User: I want to learn what makes a binder better against an SRPBCC family protein from Mycolicibacterium sp. P1-5. The sequences come first.
Target: MRFNDPVTEIHRTRAVAADPQMIWDVLADFGAVSSWAGFVDHSCLLQHGAAGSLVGTSRRVQLGRSTLVERITDFDPPHTLDYDIEGLPPLVRHLHSRWTLRPIARGLTEVTLTNAVTIGTNPVQRLAERLFGRVTVKRLDLLLACLAKQLEAQHD
Starting binder, 86 residues: GKGYGFELIFYDEDGKKYKIEIYAVPDEDFDIDEEDFEEIKEDIEEFLDKHKLDDEQLKEFEQLFELIEILLPFLINSYEVDVDDQ

This is the structural model for those sequences.
């Protein structure tokens, strides 16, 4: 059953007026997400990765009454950052996020945020997958908008 | 301020009544409108029309609303009402 559980990917894309390295520096400052994502009530770094690697770096993220832990699983600066999201109800078997930064032109980057979720195949789980998709699109767009606004504020 | 939300009433295999209430108060940074909530409500109502939930599925159904609360940046109230009418 678990090995056959479907993975649903939801992704959103936005052009951001910055070079990939500038955007990377914001994303890779992992514990500071609440400083630019206004809907995040609090965030802080919990754990550093091994020497010379971001892998294993984790942050606490407070969303209302809920506390999440997000842990970096892979990175390729300044292009991709991958992390798992923990602290969700057991209904969510796995949730993975990936930021992808693709240069379009000098000072302009296509930023894609992808969530890959595993819930399951029974009727309640299929409903949950559908509703996750509806809500997650809005959350991803909000994150992208917050990031774009942060990068605009850094222009001098 | 203006809020959006819905109320669900459903019954399990034993005839126990449940009530779930979800709402949110939008702010300037939140892009969920009344149509979004109506679509969520319709999906859930269609599901409940077709299914009776056993105990395991009821636990997962309750977890669904915990998940929605995490994904929406605002207050969502959900609760069970166990009404023994039989």
């Amino acid at each position: 059953m678990r090995f056959n559980d479907p993975v649903t990917e939801i992704h959103r894309t936005r052009a951001v007026a910055a070079d990939p390295q500038m955007i990377w520096d914001v994303l890779a400052d992992f514990g500071a997400v609440s400083s630019w994502a206004g809907f995040v009530d609090h965030s802080c770094l919990l754990q550093h990765g091994a020497a010379g690697s971001l892998v294993g770096t984790s942050r606490r993220v407070q969303l209302g009454r809920s506390t999440l832990v997000e842990r970096i699983t892979d990175f390729d600066p300044p292009h991709t950052l991958d992390y798992d999201i923990e602290g969700l109800p057991p209904l969510v078997r796995h949730l993975h996020s990936r930021w992808t930064l693709r240069p379009i032109a000098r000072g302009l980057t296509e930023v894609t945020l992808t969530n890959a979720v595993t819930i399951g195949t029974n009727p309640v789980q299929r409903l949950a997958e559908r509703l996750f998709g509806r809500v997650t699109v809005k959350r991803l767009d909000l994150l992208l908008a917050c990031l774009a606004k942060q990068l605009e504020a850094q222009h001098d | 301020g203006k809020g959006y939300g819905f109320e669900l009433i459903f019954y399990d295999e034993d005839g126990k009544k449940y009530k779930i209430e979800i709402y949110a108060v939008p702010d300037e940074d939140f892009d969920i409108d009344e149509e979004d909530f109506e679509e969520i409500k319709e999906d859930i109502e269609e599901f409940l029309d077709k299914h009776k939930l056993d105990d395991e599925q009821l636990k997962e159904f309750e977890q669904l609303f915990e998940l929605i609360e995490i994904l929406l940046p605002f207050l969502i109230n959900s609760y069970e009402v166990d009404v023994d009418d039989q």
How does this design sit on the target?

Reply: Two binder helices lie against the target's helical stretch from Pro123 to Leu142, and the second also reaches its loop at Leu88 to Val92. On helix 1, Glu39 and Asp43 form salt bridges with the target's Arg134, while Ile40, Ile44 and Phe47 supply greasy contacts. On helix 2, Leu64, Leu67 and Leu71 cover nonpolar target residues, Glu60 hydrogen-bonds to the target's Asn122 and Gln125, and Gln63 bonds to the backbone of its Leu91. These structures are modelled, and every effect on binding discussed here is a computed score, not a measurement. The starting design is the first incumbent.

User: The first candidate changes three helix 2 residues: glutamate 60 to tryptophan, leucine 64 to lysine and glutamate 66 to isoleucine. What happens?

Reply: Predicted affinity is much lower, so the incumbent stays. The model settles on no reliable placement, so the new contacts can't be read. In the incumbent, Leu64 touches the target's Leu127, Ala128 and Leu131; a charged lysine there is probably a poor match, though the three substitutions can't be separated.

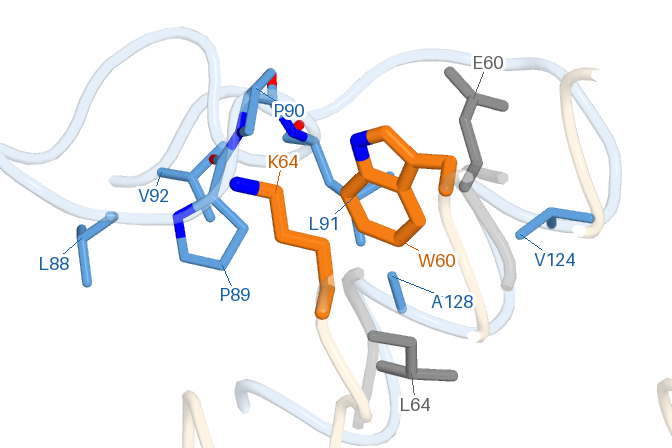
Glutamate 60 to tryptophan and leucine 64 to lysine, old side chains gray and new ones orange, near the target's Leu88, Pro89, Pro90, Leu91, Val92, Val124 and Ala128 in blue, with the variant laid onto the earlier design's pose. In every panel, a dashed line is a polar contact in that particular model; the description keeps to bonds found in a majority of the models.

User: Next, glutamate 39 to serine on helix 1, with glutamate 60 to phenylalanine on helix 2?

Reply: This pair is predicted to be deleterious, and the incumbent stands. Ser39 keeps a hydrogen bond to the target's Arg134 but loses the salt bridge. Phe60 still touches the target's Leu91 and Val124, without the hydrogen bonds to Asn122 and Gln125. Losing two acids beside polar or positive partners likely costs more than the added ring returns.

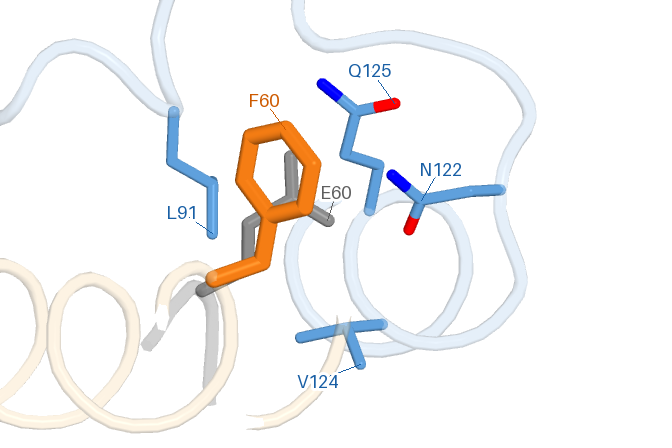
Glutamate 60 to phenylalanine, with the target's Leu91, Asn122, Val124 and Gln125.

User: Now aspartate 29 to tyrosine, in the loop before helix 1, and glutamine 57 to methionine on helix 2?

Reply: Predicted affinity is higher, and this candidate becomes the incumbent. Asp29 only grazes the target's Leu142, whereas Tyr29 lies against its Gly38, Phe39 and Leu142. Met57 keeps the contact with the target's Val124 that Gln57 had. An aromatic ring plausibly suits that nonpolar patch better than a charge, but the two changes are not tested apart.

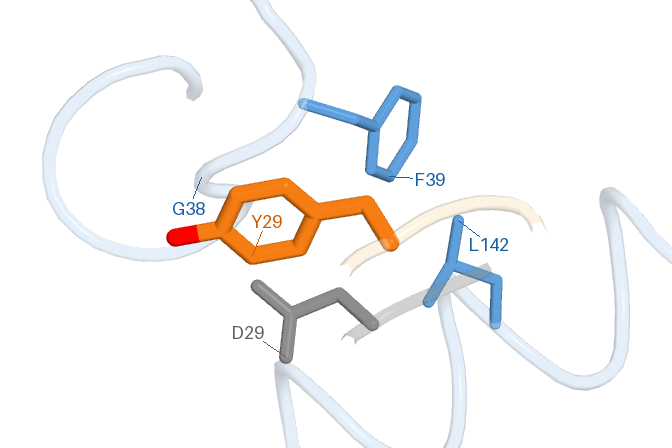
Aspartate 29 to tyrosine, with the target's Gly38, Phe39 and Leu142.

User: On that new incumbent, isoleucine 9 to threonine in strand 1 and aspartate 43 to glutamate on helix 1?

Reply: The pair is predicted to be neutral, and the incumbent is kept. Residue 9 has no steady target contact before or after. Glu43 retains the salt bridges to the target's Arg130 and Arg134 and still touches Leu131, presumably because it carries the same charge.

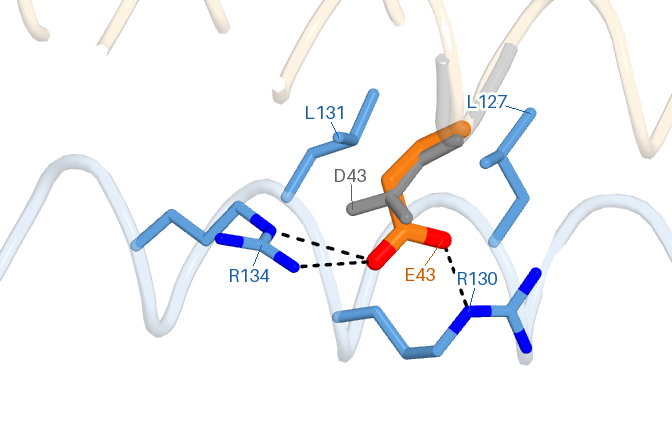
Aspartate 43 to glutamate, with the target's Leu127, Arg130, Leu131 and Arg134.

User: And aspartate 43 to glutamate again, this time with glutamine 63 to methionine on helix 2?

Reply: Tolerated, by the prediction: no real change, and no new incumbent. Glu43 again holds both target arginines. Met63 gives up Gln63's hydrogen bond to the backbone of the target's Leu91 but still touches Pro90 and Leu91, so its nonpolar character may offset the lost bond.

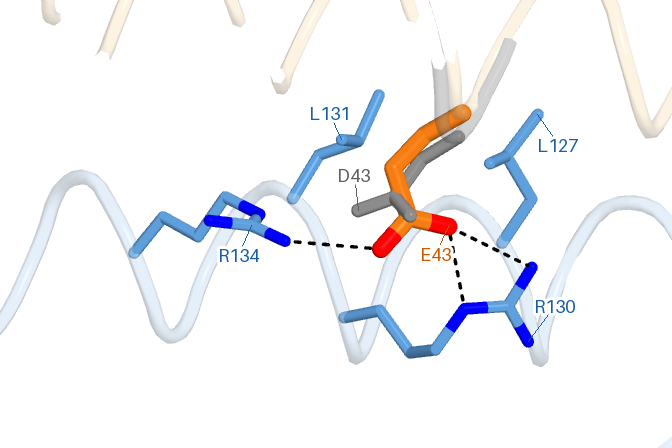
Aspartate 43 to glutamate, with the target's Leu127, Arg130, Leu131 and Arg134.

User: What about glutamate 39 to glutamine, glutamate 60 to phenylalanine and glutamine 63 to asparagine together?

Reply: By the score this candidate is far inferior, and the incumbent remains. Gln39 touches the target's Arg134 without a salt bridge, Phe60 keeps only Val124, and Asn63 keeps only Leu91. The likely cost is the combined loss of charge pairing and hydrogen bonds, with no way to assign shares.

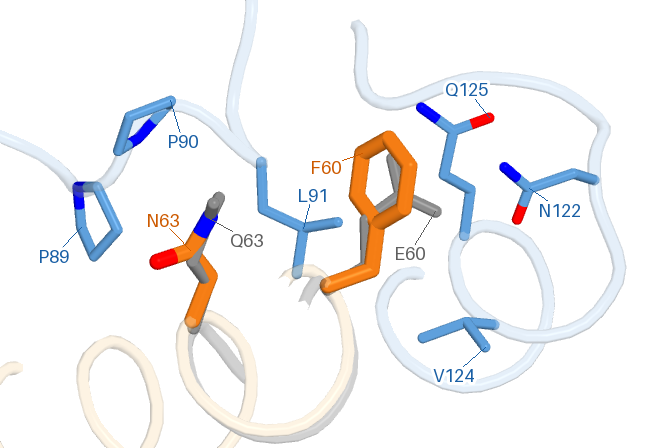
Glutamate 60 to phenylalanine and glutamine 63 to asparagine, with the target's Pro89, Pro90, Leu91, Asn122, Val124 and Gln125.

User: Four substitutions next: glutamate 39 to arginine on helix 1, and phenylalanine 61 to asparagine, glutamate 69 to threonine and leucine 71 to isoleucine on helix 2?

Reply: Predicted to be strongly damaging, so nothing is carried forward. The whole pose shifts. Arg39 now sits near the target's Arg134, Asn61 and Thr69 have no steady contact, and Ile71 trades the target's Phe132 and Val135 for Leu131. Repulsion between two positive charges is a probable contributor, though the other changes may matter too.

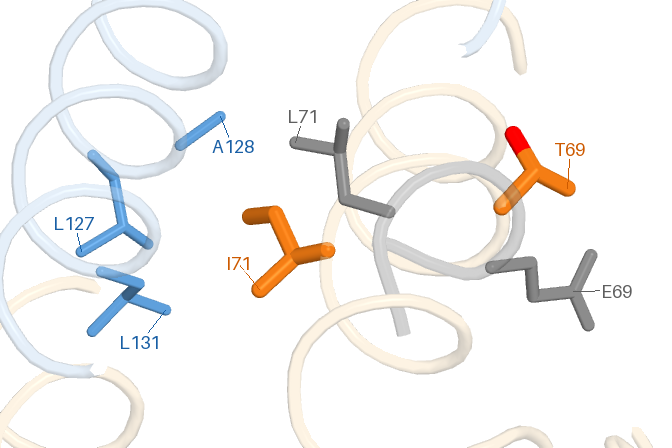
Leucine 71 to isoleucine and glutamate 69 to threonine, with the target's Leu127, Ala128 and Leu131 and the old binder laid onto the new pose.

User: On helix 1, isoleucine 44 to glutamine and phenylalanine 47 to asparagine?

Reply: Predicted affinity is much lower, and the incumbent holds. Gln44 loses the target's Leu131. Asn47 gains a hydrogen bond to the target's Arg126 but gives up Pro123, Val124 and Leu127. Polar side chains are probably a poor fit for this greasy stretch.

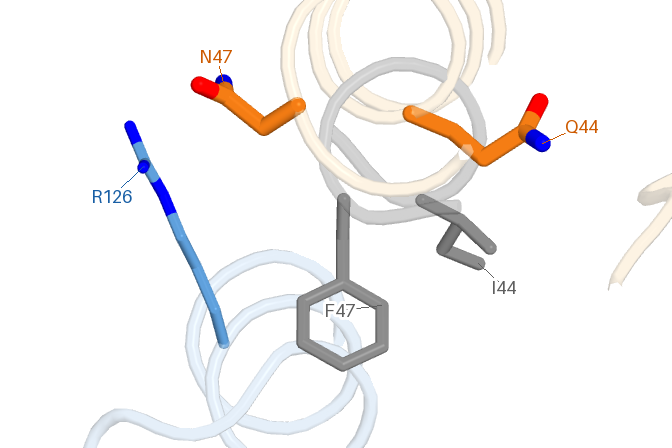
Phenylalanine 47 to asparagine and isoleucine 44 to glutamine, with the target's Arg126 and the old binder laid onto the new pose.

User: Then two loop positions: tyrosine 29 to phenylalanine and histidine 51 to tyrosine?

Reply: Neutral, as predicted, with the incumbent unchanged. Phe29 touches the same target residues as Tyr29: Gly38, Phe39 and Leu142. Tyr51 stays on the target's Pro123, as His51 did. The ring at 29 seems to matter more than its hydroxyl.

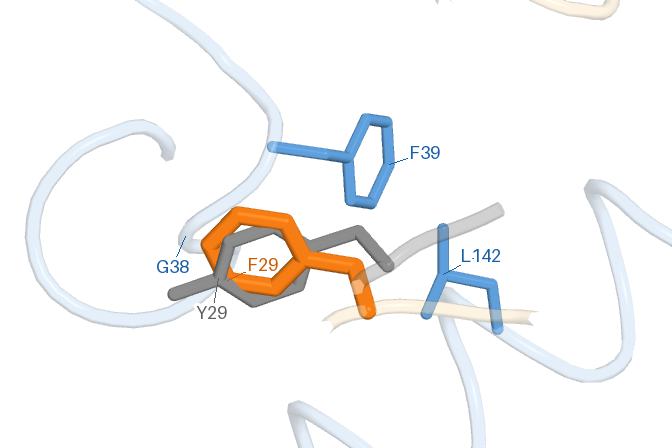
Tyrosine 29 to phenylalanine, with the target's Gly38, Phe39 and Leu142.

User: Back on helix 2, phenylalanine 61 to methionine and isoleucine 70 to tryptophan?

Reply: These are predicted to be tolerated, leaving the incumbent in place. Trp70 keeps the target's Ser66, Leu88 and Pro89 and adds Leu68, while Met61 makes only a light contact with Val124. Elsewhere, Glu60 loses its hydrogen bond to the target's Gln125, which may cancel what the larger ring adds.

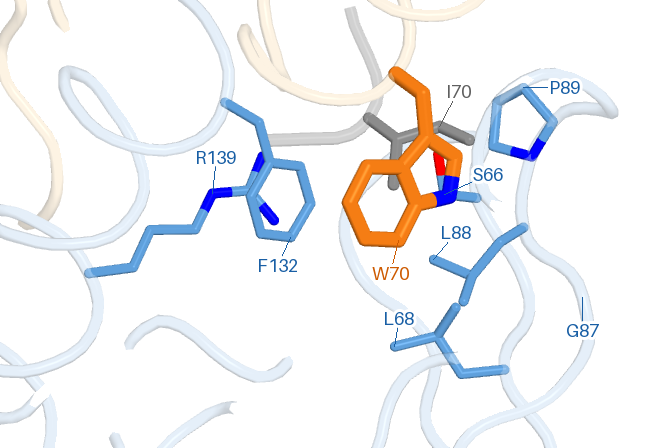
Isoleucine 70 to tryptophan, with the target's Ser66, Leu68, Gly87, Leu88, Pro89, Phe132 and Arg139.

User: Phenylalanine 30 to leucine in the loop, with glutamate 60 and leucine 67 on helix 2 both changed to phenylalanine?

Reply: No meaningful change in predicted affinity, so the incumbent stays. Leu30 loses the target's Lys138, Arg139 and Leu142, and Phe60 loses the hydrogen bonds to Asn122 and Gln125. Phe67 keeps the target's Val92 and Phe132 and reaches Val117; this larger nonpolar surface may compensate.

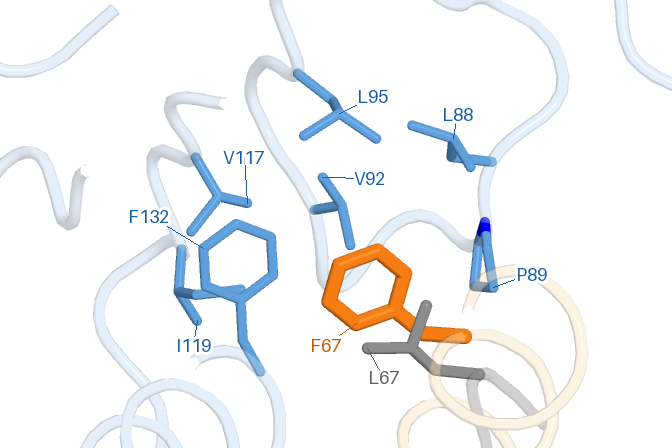
Leucine 67 to phenylalanine, with the target's Leu88, Pro89, Val92, Leu95, Val117, Ile119 and Phe132.

User: Now glutamate 39 to proline on helix 1 and leucine 72 to tyrosine in the loop after helix 2?

Reply: The prediction is neutral, and the incumbent is retained. Pro39 touches the target's Arg134 but has no salt bridge. Tyr72 keeps the target's Val135 and adds Lys138. That extra contact might balance the lost charge pair, but the contacts don't settle it.

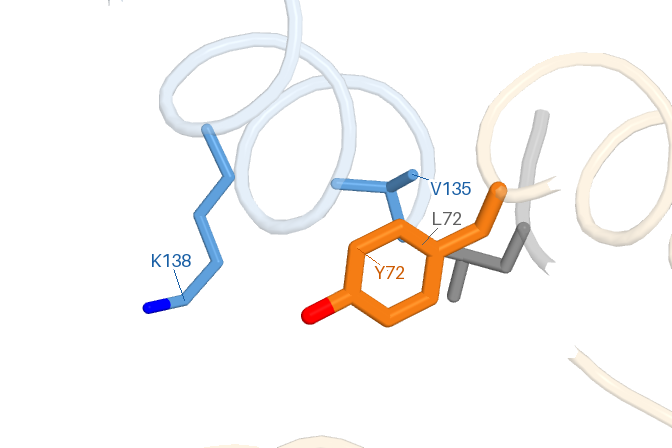
Leucine 72 to tyrosine, with the target's Val135 and Lys138.

User: Four more: phenylalanine 30 to valine, phenylalanine 47 to tyrosine, glutamate 60 to glutamine and leucine 72 to phenylalanine?

Reply: Far inferior by the score; the incumbent is untouched. Val30 and Tyr47 have no steady target contact, and Gln60 keeps Val124 but neither hydrogen bond. Phe72 stays on the target's Val135. Lost nonpolar contact is a likely factor, shared among changes that can't be untangled.

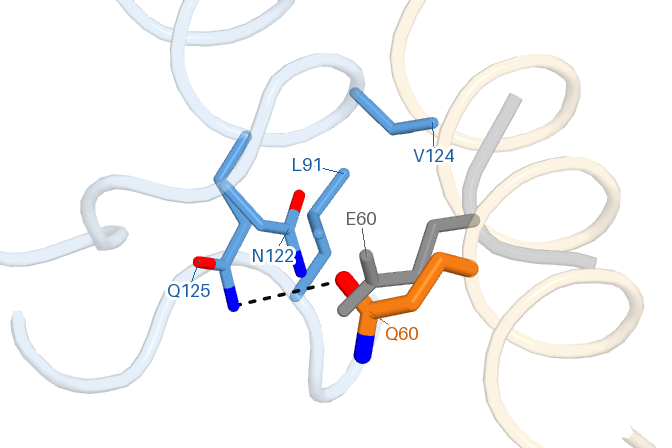
Glutamate 60 to glutamine, with the target's Leu91, Asn122, Val124 and Gln125.

User: And phenylalanine 47 to valine, histidine 51 to tyrosine, glutamate 60 to aspartate and leucine 72 to methionine?

Reply: This set is predicted to be beneficial and becomes the incumbent. Val47 keeps the target's Pro123 and Leu127, Tyr51 keeps Pro123, and Met72 keeps Val135. Asp60 preserves the hydrogen bonds to Asn122 and Gln125. All four broadly conserve the existing chemistry, which may explain why nothing is lost, but not clearly why the score rises.

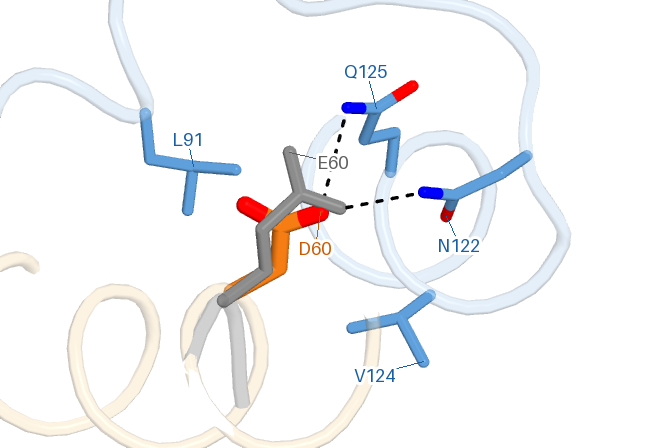
Glutamate 60 to aspartate, with the target's Leu91, Asn122, Val124 and Gln125.

User: On this incumbent, tyrosine 29 to glutamate and phenylalanine 30 to aspartate, side by side in the loop?

Reply: Predicted affinity is lower, so both are dropped. Tyr29 touches the target's Gly38, Phe39 and Leu142, and Phe30 touches Phe39, Lys138, Arg139 and Leu142. Neither acid makes a steady contact. Small charged groups probably can't replace the aromatic surface, even with positive target residues nearby.

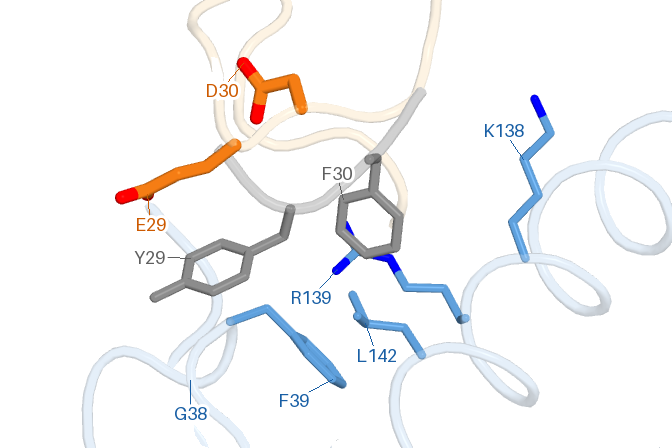
Phenylalanine 30 to aspartate and tyrosine 29 to glutamate, with the target's Gly38, Phe39, Lys138, Arg139 and Leu142.

User: Next, aspartate 43 to asparagine, aspartate 60 to phenylalanine, phenylalanine 61 to leucine and methionine 72 to isoleucine?

Reply: Together they are predicted to be damaging, and the incumbent stands. Asn43 loses the salt bridges to the target's Arg130 and Arg134, Phe60 loses both hydrogen bonds, Leu61 keeps Val124 but not Leu127, and Ile72 just grazes Val135. The missing negative charges are a plausible cause, not an isolated one.

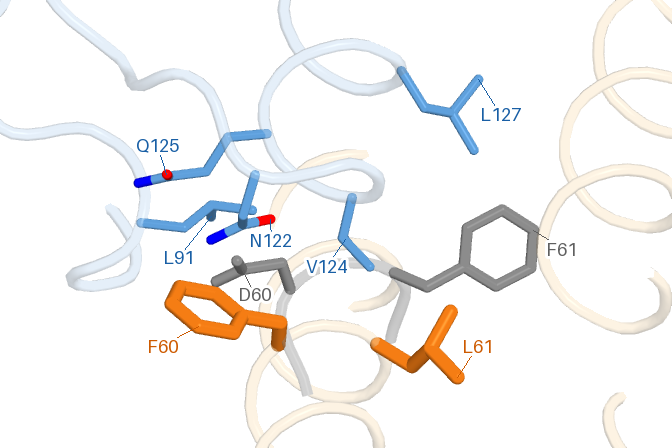
Aspartate 60 to phenylalanine and phenylalanine 61 to leucine, with the target's Leu91, Asn122, Val124, Gln125 and Leu127.

User: What of alanine 24 to serine in strand 2, glutamate 39 to aspartate on helix 1 and phenylalanine 61 to leucine on helix 2?

Reply: By the score it is superior, and it takes over as the incumbent. Residue 24 has no steady target contact either way. Asp39 keeps the salt bridge with the target's Arg134, as its conserved charge allows, and Leu61 keeps Val124 while losing Leu127. The contacts at these positions don't account for the gain.

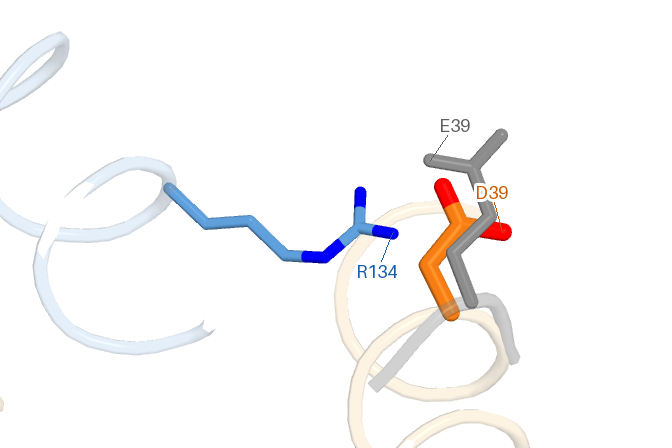
Glutamate 39 to aspartate, with the target's Arg134.

User: And tyrosine 29 to valine, isoleucine 40 to valine, leucine 53 to lysine and aspartate 60 to asparagine?

Reply: Predicted to be severely deleterious, so the incumbent is kept. The model again finds no dependable placement, leaving no new contacts to compare. What is at stake is Tyr29's aromatic contact, Ile40 on the target's Leu131, Leu53 on Val124, and Asp60's hydrogen bonds. Removing a ring and a negative charge while adding a positive one may all contribute.

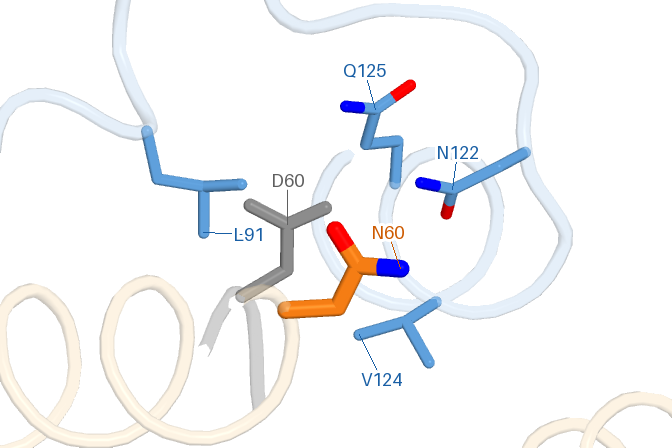
Aspartate 60 to asparagine, with the target's Leu91, Asn122, Val124 and Gln125 and the variant laid onto the earlier design's pose.

User: Which design is the overall best, then?

Reply: It is the incumbent that gained Ser24, Asp39 and Leu61, on top of Tyr29, Met57, Val47, Tyr51, Asp60 and Met72. Its predicted affinity is far higher than the starting design's.
Final binder: GKGYGFELIFYDEDGKKYKIEIYSVPDEYFDIDEEDFEDIKEDIEEVLDKYKLDDEMLKDLEQLFELIEILMPFLINSYEVDVDDQ

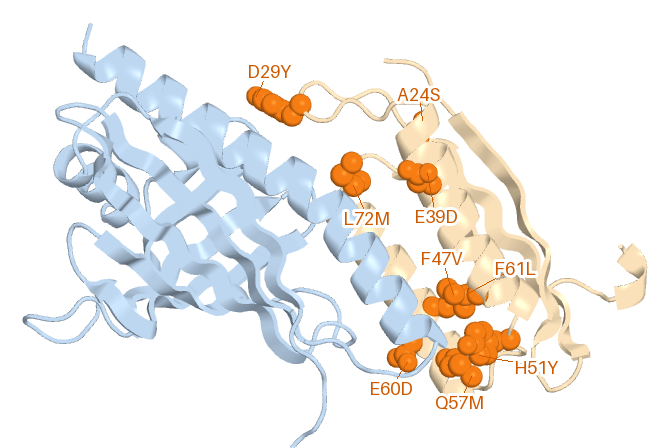
The whole final complex, target pale blue and binder pale orange, with the side chains that differ from the start shown as orange spheres.

User: So what does this target want from a binder?

Reply: The predictions favor acids facing its positive helix. At 43, aspartate and glutamate score alike, holding the target's Arg130 and Arg134. At 39, both acids pair with Arg134; serine, glutamine and arginine all appear in weaker candidates, though proline is tolerated in one pairing. At 60, an acid that bonds to the target's Asn122 and Gln125 looks safest: asparagine, glutamine and tryptophan appear only in much weaker candidates, and phenylalanine is neutral just once.

Between these acids, the target wants nonpolar side chains. Positions 44 and 47 suit isoleucine and valine, and polar replacements there fare badly. Leucine fits 64 and 71, 67 accepts leucine or phenylalanine, and 70 accepts isoleucine or tryptophan. Position 63 works with glutamine or methionine. Position 29 favors an aromatic ring on the target's Gly38, Phe39 and Leu142.

Some positions stay uncertain. Leucine at 61 appears in both a stronger and a weaker candidate; at 30, leucine is tolerated, while valine and aspartate come in weaker sets; at 72, methionine, leucine and tyrosine look safer than isoleucine or phenylalanine. What to avoid is positive charge facing the target's arginines, polar groups on its greasy helix face, and the loss of several anchors at once. Since most substitutions are tested together, these are leanings for single positions, not proofs.